Target, a nitroreductase from Bacillales: MEVLEAIRGRRHIKQFKPDPIDEATWMSWLQEATNAPNHKMTEPWEIIVVGPEARMNLRHGANFGDAPVVLAVLSKRGASQIERDENLMAVACFLENLSLIAEAHGAGIRWTSIGWQEHARQVLGVSDEYDIANIIGLGYPEEVPPAKPRTPIAEKIRRVP

Starting binder, an 83-residue minibinder: GYADKFKDGNFDAEEITKYFTKEFKKAYDKGDLEKMEDVIIDFHNAIEKADDLNDTLDPKLNKEITELEAMLQDYESIFKAAQ

Computed backbone of the complex, before any changes:
Amino acid sequence: MEVLEAIRGRRHIKQFKPDPIDEATWMSWLQEATNAPNHKMTEPWEIIVVGPEARMNLRHGANFGDAPVVLAVLSKRGASQIERDENLMAVACFLENLSLIAEAHGAGIRWTSIGWQEHARQVLGVSDEYDIANIIGLGYPEEVPPAKPRTPIAEKIRRVP
Amino acid sequence: GYADKFKDGNFDAEEITKYFTKEFKKAYDKGDLEKMEDVIIDFHNAIEKADDLNDTLDPKLNKEITELEAMLQDYESIFKAAQ
Repeated sequence: MEVLEAIRGRRHIKQFKPDPIDEATWMSWLQEATNAPNHKMTEPWEIIVVGPEARMNLRHGANFGDAPVVLAVLSKRGASQIERDENLMAVACFLENLSLIAEAHGAGIRWTSIGWQEHARQVLGVSDEYDIANIIGLGYPEEVPPAKPRTPIAEKIRRVP
Repeated sequence: GYADKFKDGNFDAEEITKYFTKEFKKAYDKGDLEKMEDVIIDFHNAIEKADDLNDTLDPKLNKEITELEAMLQDYESIFKAAQ
């Protein structure tokens, strides 16, 4: 799949088919996602594979869209606020790489905001060394929603001499 | 939880605000940390369901959801301080 096709086609997926993704397959997608830029090669991403009990205890209201795979993607906080912010940017790049790779294979990702809640840290045993950047559902989409309009980029550009 | 009250897909930010303000204050005044956390989880789920129903990016609904998210963040901060 061409890169522009993946970028244009990627969507937030609300609901997934029950069909599993082979573990070796989504592990290989995670490996490719590590090609994300990350300042000083901190490689700040850590992955928790969220099992059935932890998934139930997270109490996500949509149950991650019934996704067959649920992953918590962590970002190392580092030694300073600058490092913490740069690391979170790197993990966001990692997550977007994963989203594009999933799109290229007919899969998709549900992003959630449940990871910023304190109980999610407690359920997953996440220490103060890490932020939870996201807890995602990964699977084959039950439905792919239509593209949402984007503001023309010219309206978001200003020039400084 | 409160998300079950969306029987016909209705979303009312004022009703959500009134409900969760009352429930969180009640739990807080009693010092009931378990109930405070349950209210926070239920509130998050109500917001996320409202966001899932917003397929058309309605600007008014987006603004209402953003205001509810700010309120939830305040509750998280209060809960964290109470632990």

The site on the target takes in loop residues H12, K14, R59–G61, T112–I114, W116, Q117 and K148, strand residues R110 and W111, and helical residues E118, H119 and Q122. The binder meets it with its second and third helices and the loop between them. All structures and binding outcomes here are computed, and none has been measured. Each step mutates the running best, initially the starting binder, and is compared with it.

When D38->F/I41->L/E76->M is introduced into the starting binder, predicted binding is greatly weakened. Before mutation, binder D38 and I41 in helix 2 form a salt bridge with target R59 and rest against R59 and H119, respectively, while E76 in helix 3 lies against target W116. The variant has no reliable pose. Removing the charge that pairs with R59 may hurt, but the three mutations cannot be separated.

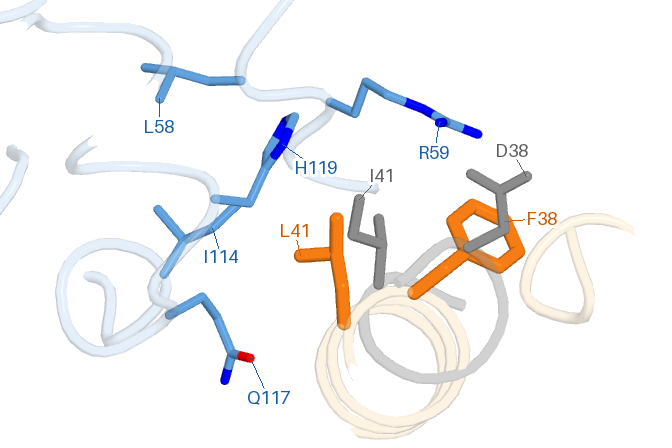
Binder I41->L and D38->F near target R59, Q117 and H119, with old side chains in gray, new ones in orange and target residues in blue. Dashes in these pictures mark polar contacts in a single prediction; the discussion ignores those that don't recur across predictions.

Q73->I appears, in the model, to impair binding severely. Binder Q73 in helix 3 has no stable contact with the target, yet the isoleucine variant cannot be placed with confidence. The contacts do not explain this.

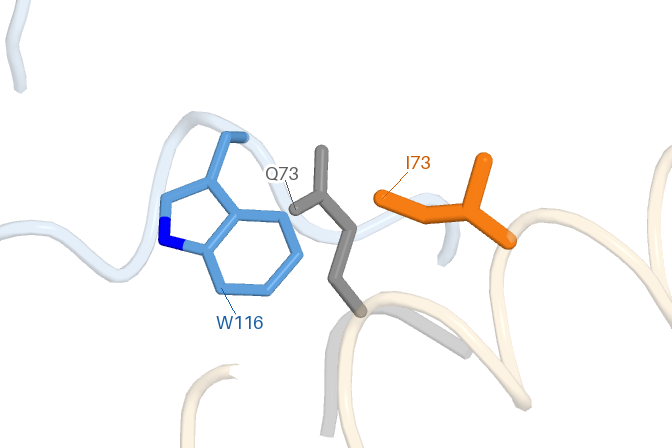
Binder Q73->I near target W116, with the variant overlaid on the earlier pose.

In our computational screen, H44->N is predicted to strengthen binding. Binder H44 in helix 2 hydrogen-bonds to target S113 and presses against S113, I114 and Q117. Asparagine keeps both interactions with S113 and gives up the rest. Meanwhile, binder E48 comes to rest on target T112, and E76 gains a hydrogen bond to the backbone of target E118. The smaller polar group may let the neighboring residues settle more closely. This variant becomes the running best.

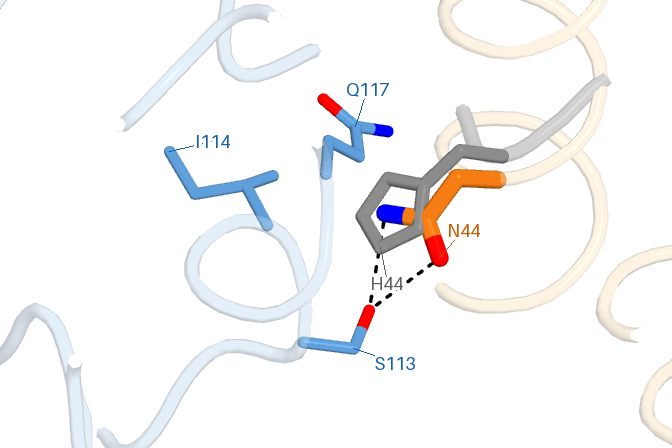
Binder H44->N with target S113, I114 and Q117.

For the I41->V/E48->A/Q83->N variant, the computed affinity declines sharply. Valine keeps the packing on target R59 and H119, and the binder's terminal residue 83 only grazes target E118 and Q122 in either form. Alanine at 48, in helix 2, loses the glutamate's hydrogen bonds to target H60 and the S113 backbone, along with its packing on H60 and T112. Binder I40 picks up target Q117, but D42 loses its salt bridge to target R59. Truncating E48 is the likeliest cause, although it is not isolated here.

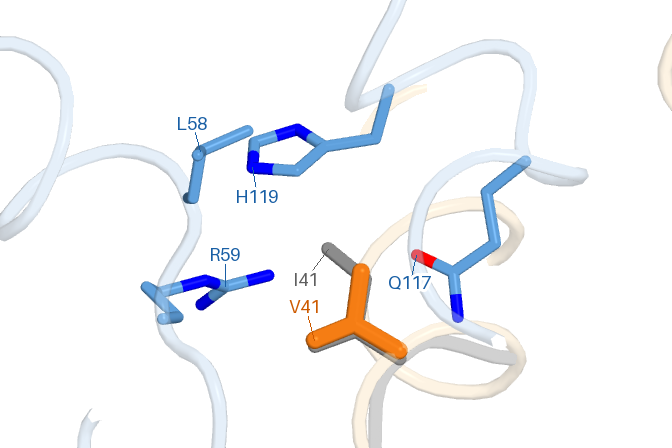
Binder I41->V with target L58, R59, Q117 and H119.

Variant E76->K gives a large predicted loss of affinity. Binder E76 hydrogen-bonds to the backbone of target E118, and with lysine no credible complex emerges. A positive charge might seem to suit an acidic neighbor, but the glutamate probably accepts its bond from a backbone NH, which a lysine side chain cannot do.

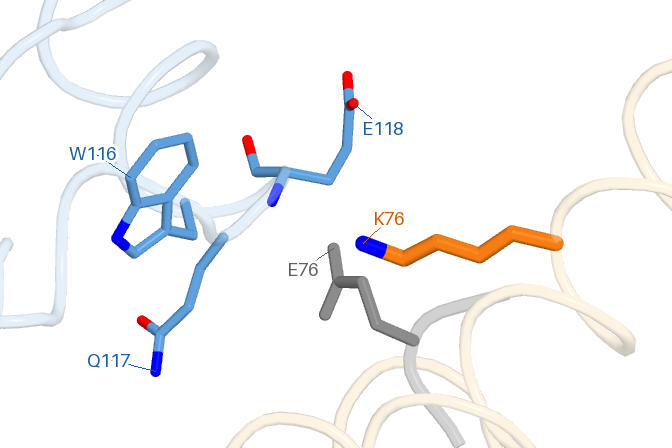
Binder E76->K near target W116, Q117 and E118, with the variant overlaid on the earlier pose.

Consider E48->D/E76->L/Q83->E, which is expected to worsen binding greatly. The pose becomes uncertain, so no new contacts can be assigned. Aspartate keeps the charge of binder E48 but may be too short to bridge target H60 and S113, and leucine cannot reproduce the side-chain hydrogen bond of binder E76. Either could account for the result, as could the added charge at the binder's end.

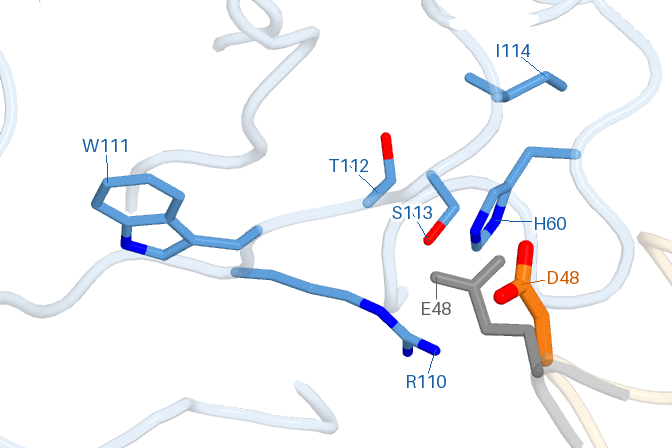
Binder E48->D with target H60 and R110 through I114.

When E48->H is introduced into the running best, modelled binding is much weaker. Histidine hydrogen-bonds to target S113 but no longer engages H60 or T112. This single mutation shows that the position matters in its own right. A flexible chain ending in a carboxylate seems able to span the two target loops where a rigid ring does not.

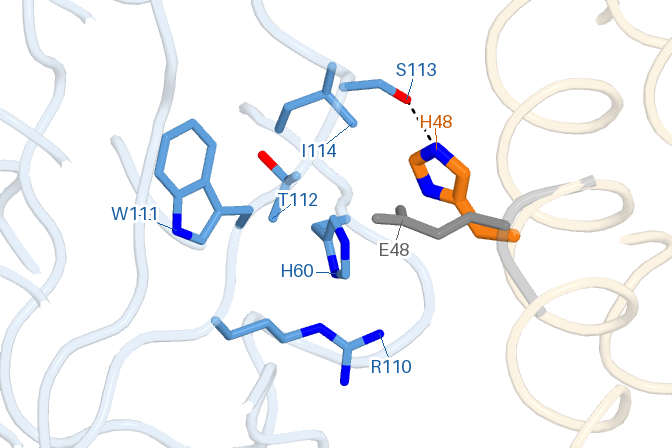
Binder E48->H with target H60 and R110 through I114.

D52->W appears to impair predicted binding heavily. Binder D52, late in helix 2, forms a salt bridge with target R110 and hydrogen-bonds through its own backbone to target K14. The tryptophan variant finds no dependable pose, plausibly because a bulky neutral ring replaces a small acid in a basic patch.

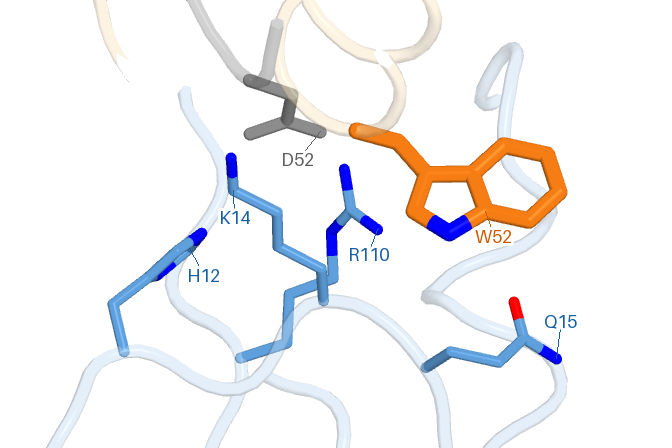
Binder D52->W with target H12, K14, Q15 and R110.

In the screen, E37->D is predicted to strengthen binding. Binder E37 in helix 2 only leans on target H119, whereas aspartate also hydrogen-bonds to it, perhaps because the shorter chain places its carboxylate better. Further along the helix, binder N44 gains a hydrogen bond to the backbone of target S113, and E48 gains one to S113 as well. The running best now carries E37->D/H44->N.

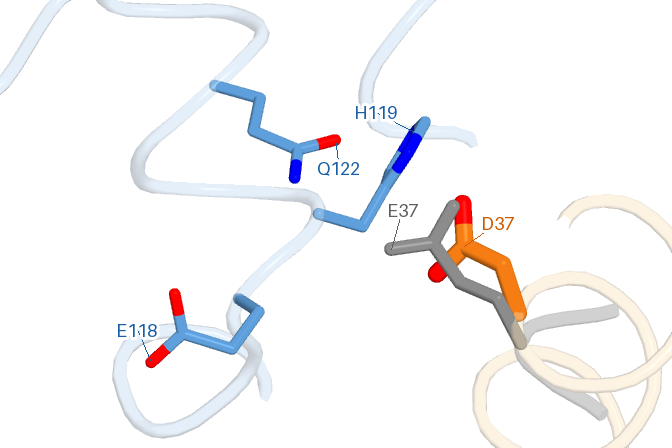
Binder E37->D with target E118, H119 and Q122.

For the D37->N/I41->L/K80->M variant, the predicted affinity declines. Asparagine keeps the hydrogen bond to target H119 but not the packing, and leucine adds target Q117 to the contacts at 41. In helix 3, methionine scarcely reaches target E118, on which the lysine rests. Binder N44 gains contacts with target Q117 and packs on S113 but loses its bond to the S113 backbone, and the salt bridge from binder D42 to target R59 breaks. The polar losses may outweigh the gains, though no single mutation can be blamed.

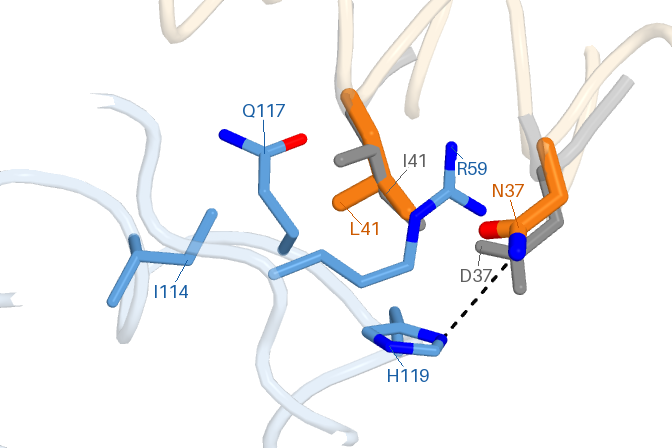
Binder I41->L and D37->N with target R59, I114, Q117 and H119.

Variant K80->R brings a steep loss of computed affinity. Arginine retains the positive charge and still lies against target E118, so the local contact offers no explanation. Elsewhere, binder I40 gains contacts with target W116 and Q117, and N44 with Q117. Binder D37 and N44 lose their hydrogen bonds to target H119 and the S113 backbone, respectively, and D55 loses its salt bridge to target K14. The larger head group may shift the whole binder.

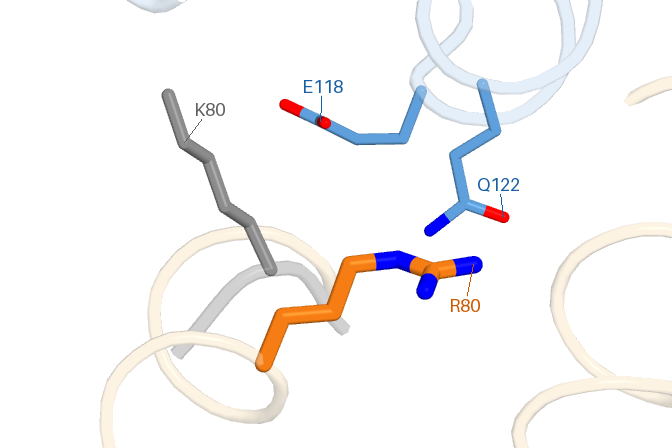
Binder K80->R with target E118 and Q122, with the old binder overlaid on the new pose.

Consider E48->Q/E76->N/Q83->H, which is modelled to worsen binding markedly. In the running best, binder E48 also forms a salt bridge with target R110, E76 rests on target Q117 while bonding to the E118 backbone, and Q83 hydrogen-bonds to target Q122. The variant has no trustworthy pose. Both amides can still form hydrogen bonds, which suggests that the negative charges matter, but the change at 83 clouds that reading.

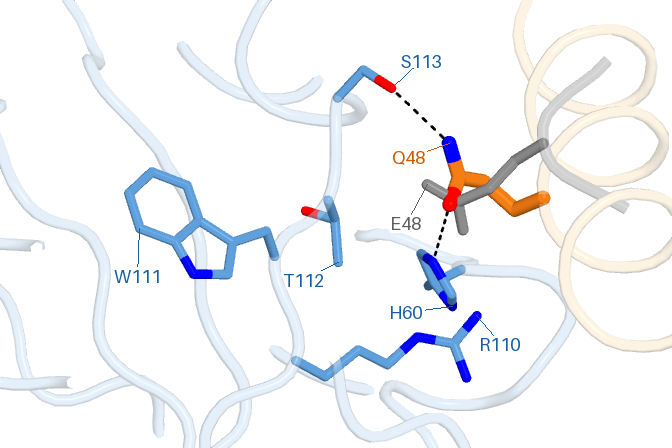
Binder E48->Q with target H60 and R110 through S113.

When D52->Y is introduced into the running best, predicted binding is greatly weakened. Tyrosine lies against target K14 but loses the hydrogen bond to it and the salt bridge to R110. Farther up the helix, binder D37 lets go of target H119, and N44 loses its bond to the target S113 backbone. As with tryptophan, an aromatic ring seems a poor substitute for the small acid.

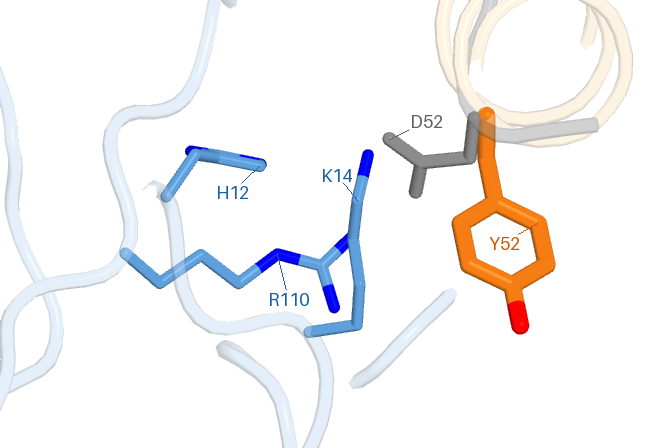
Binder D52->Y with target H12, K14 and R110.

D38->E/E76->I/F79->L appears in the calculation to impair binding severely. No pose can be assigned with confidence. The mutations lengthen the acid that pairs with target R59, remove the carboxylate bonded to the target E118 backbone, and shrink binder F79, which rests on E118 from helix 3. The result fits the earlier replacements of E76 without singling that position out.

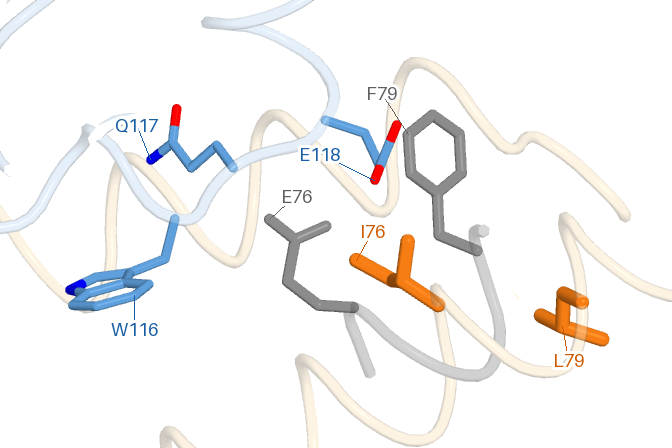
Binder E76->I and F79->L near target W116, Q117 and E118, with the variant overlaid on the earlier pose.

In the screen, D37->E/L57->G/Q73->D is predicted to strengthen binding. The restored glutamate packs on target H119 without the hydrogen bond. Glycine in the binder's loop gives up the leucine's contact with target K148, and residue 73 still has no stable partner, so the contacts do not account for the gain. Because E37->D is favorable alone, the benefit probably comes from L57->G, Q73->D or both, perhaps through loop flexibility or overall charge. This variant becomes the running best.

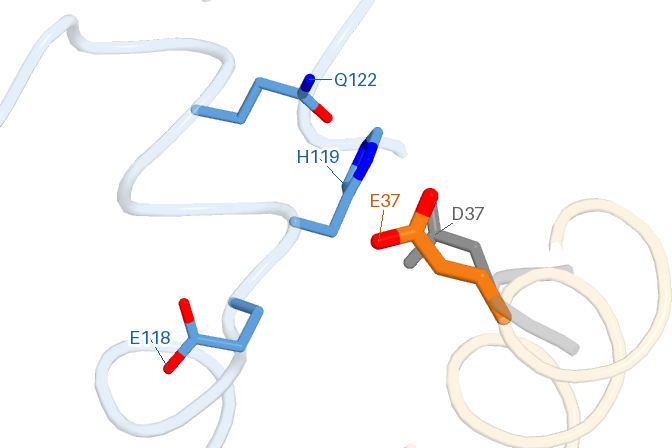
Binder D37->E with target E118, H119 and Q122.

The best design overall carries H44->N/L57->G/Q73->D relative to the start. It is predicted to bind far better than the starting binder, and its interface is modelled with confidence.

Final binder: GYADKFKDGNFDAEEITKYFTKEFKKAYDKGDLEKMEDVIIDFNNAIEKADDLNDTGDPKLNKEITELEAMLDDYESIFKAAQ

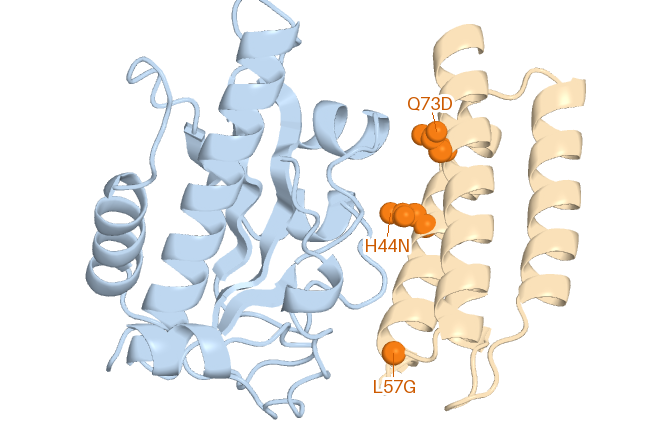
The final complex, with the target in pale blue, the binder in pale orange and side chains that differ from the start as orange spheres.

The predictions favor a binder whose second helix presents acids to the target's basic residues: D38 and D42 to target R59, E48 and D52 to target R110, and the loop residue D55 to target K14. Position 48 is best served by glutamate, which also reaches target H60, T112 and S113, and position 52 by aspartate, which also bonds to target H12. Small amides suit the target's loop backbone, with binder N44 at S113 and N45 at R59 and G61. Binder I41 supplies aliphatic packing on target R59 and H119, and either acid can serve at 37, beside H119. In helix 3, binder L72 and E76 cover target W116, E76 bonds to the target E118 backbone despite the nearby like charge, and K80 pairs with the E118 side chain. The contact of binder L57 with target K148 appears dispensable. The predictions argue against aromatics at binder position 52, isoleucine at 73, arginine at 80, and replacing E48 or E76, although most substitutions at those two positions are seen only alongside other mutations.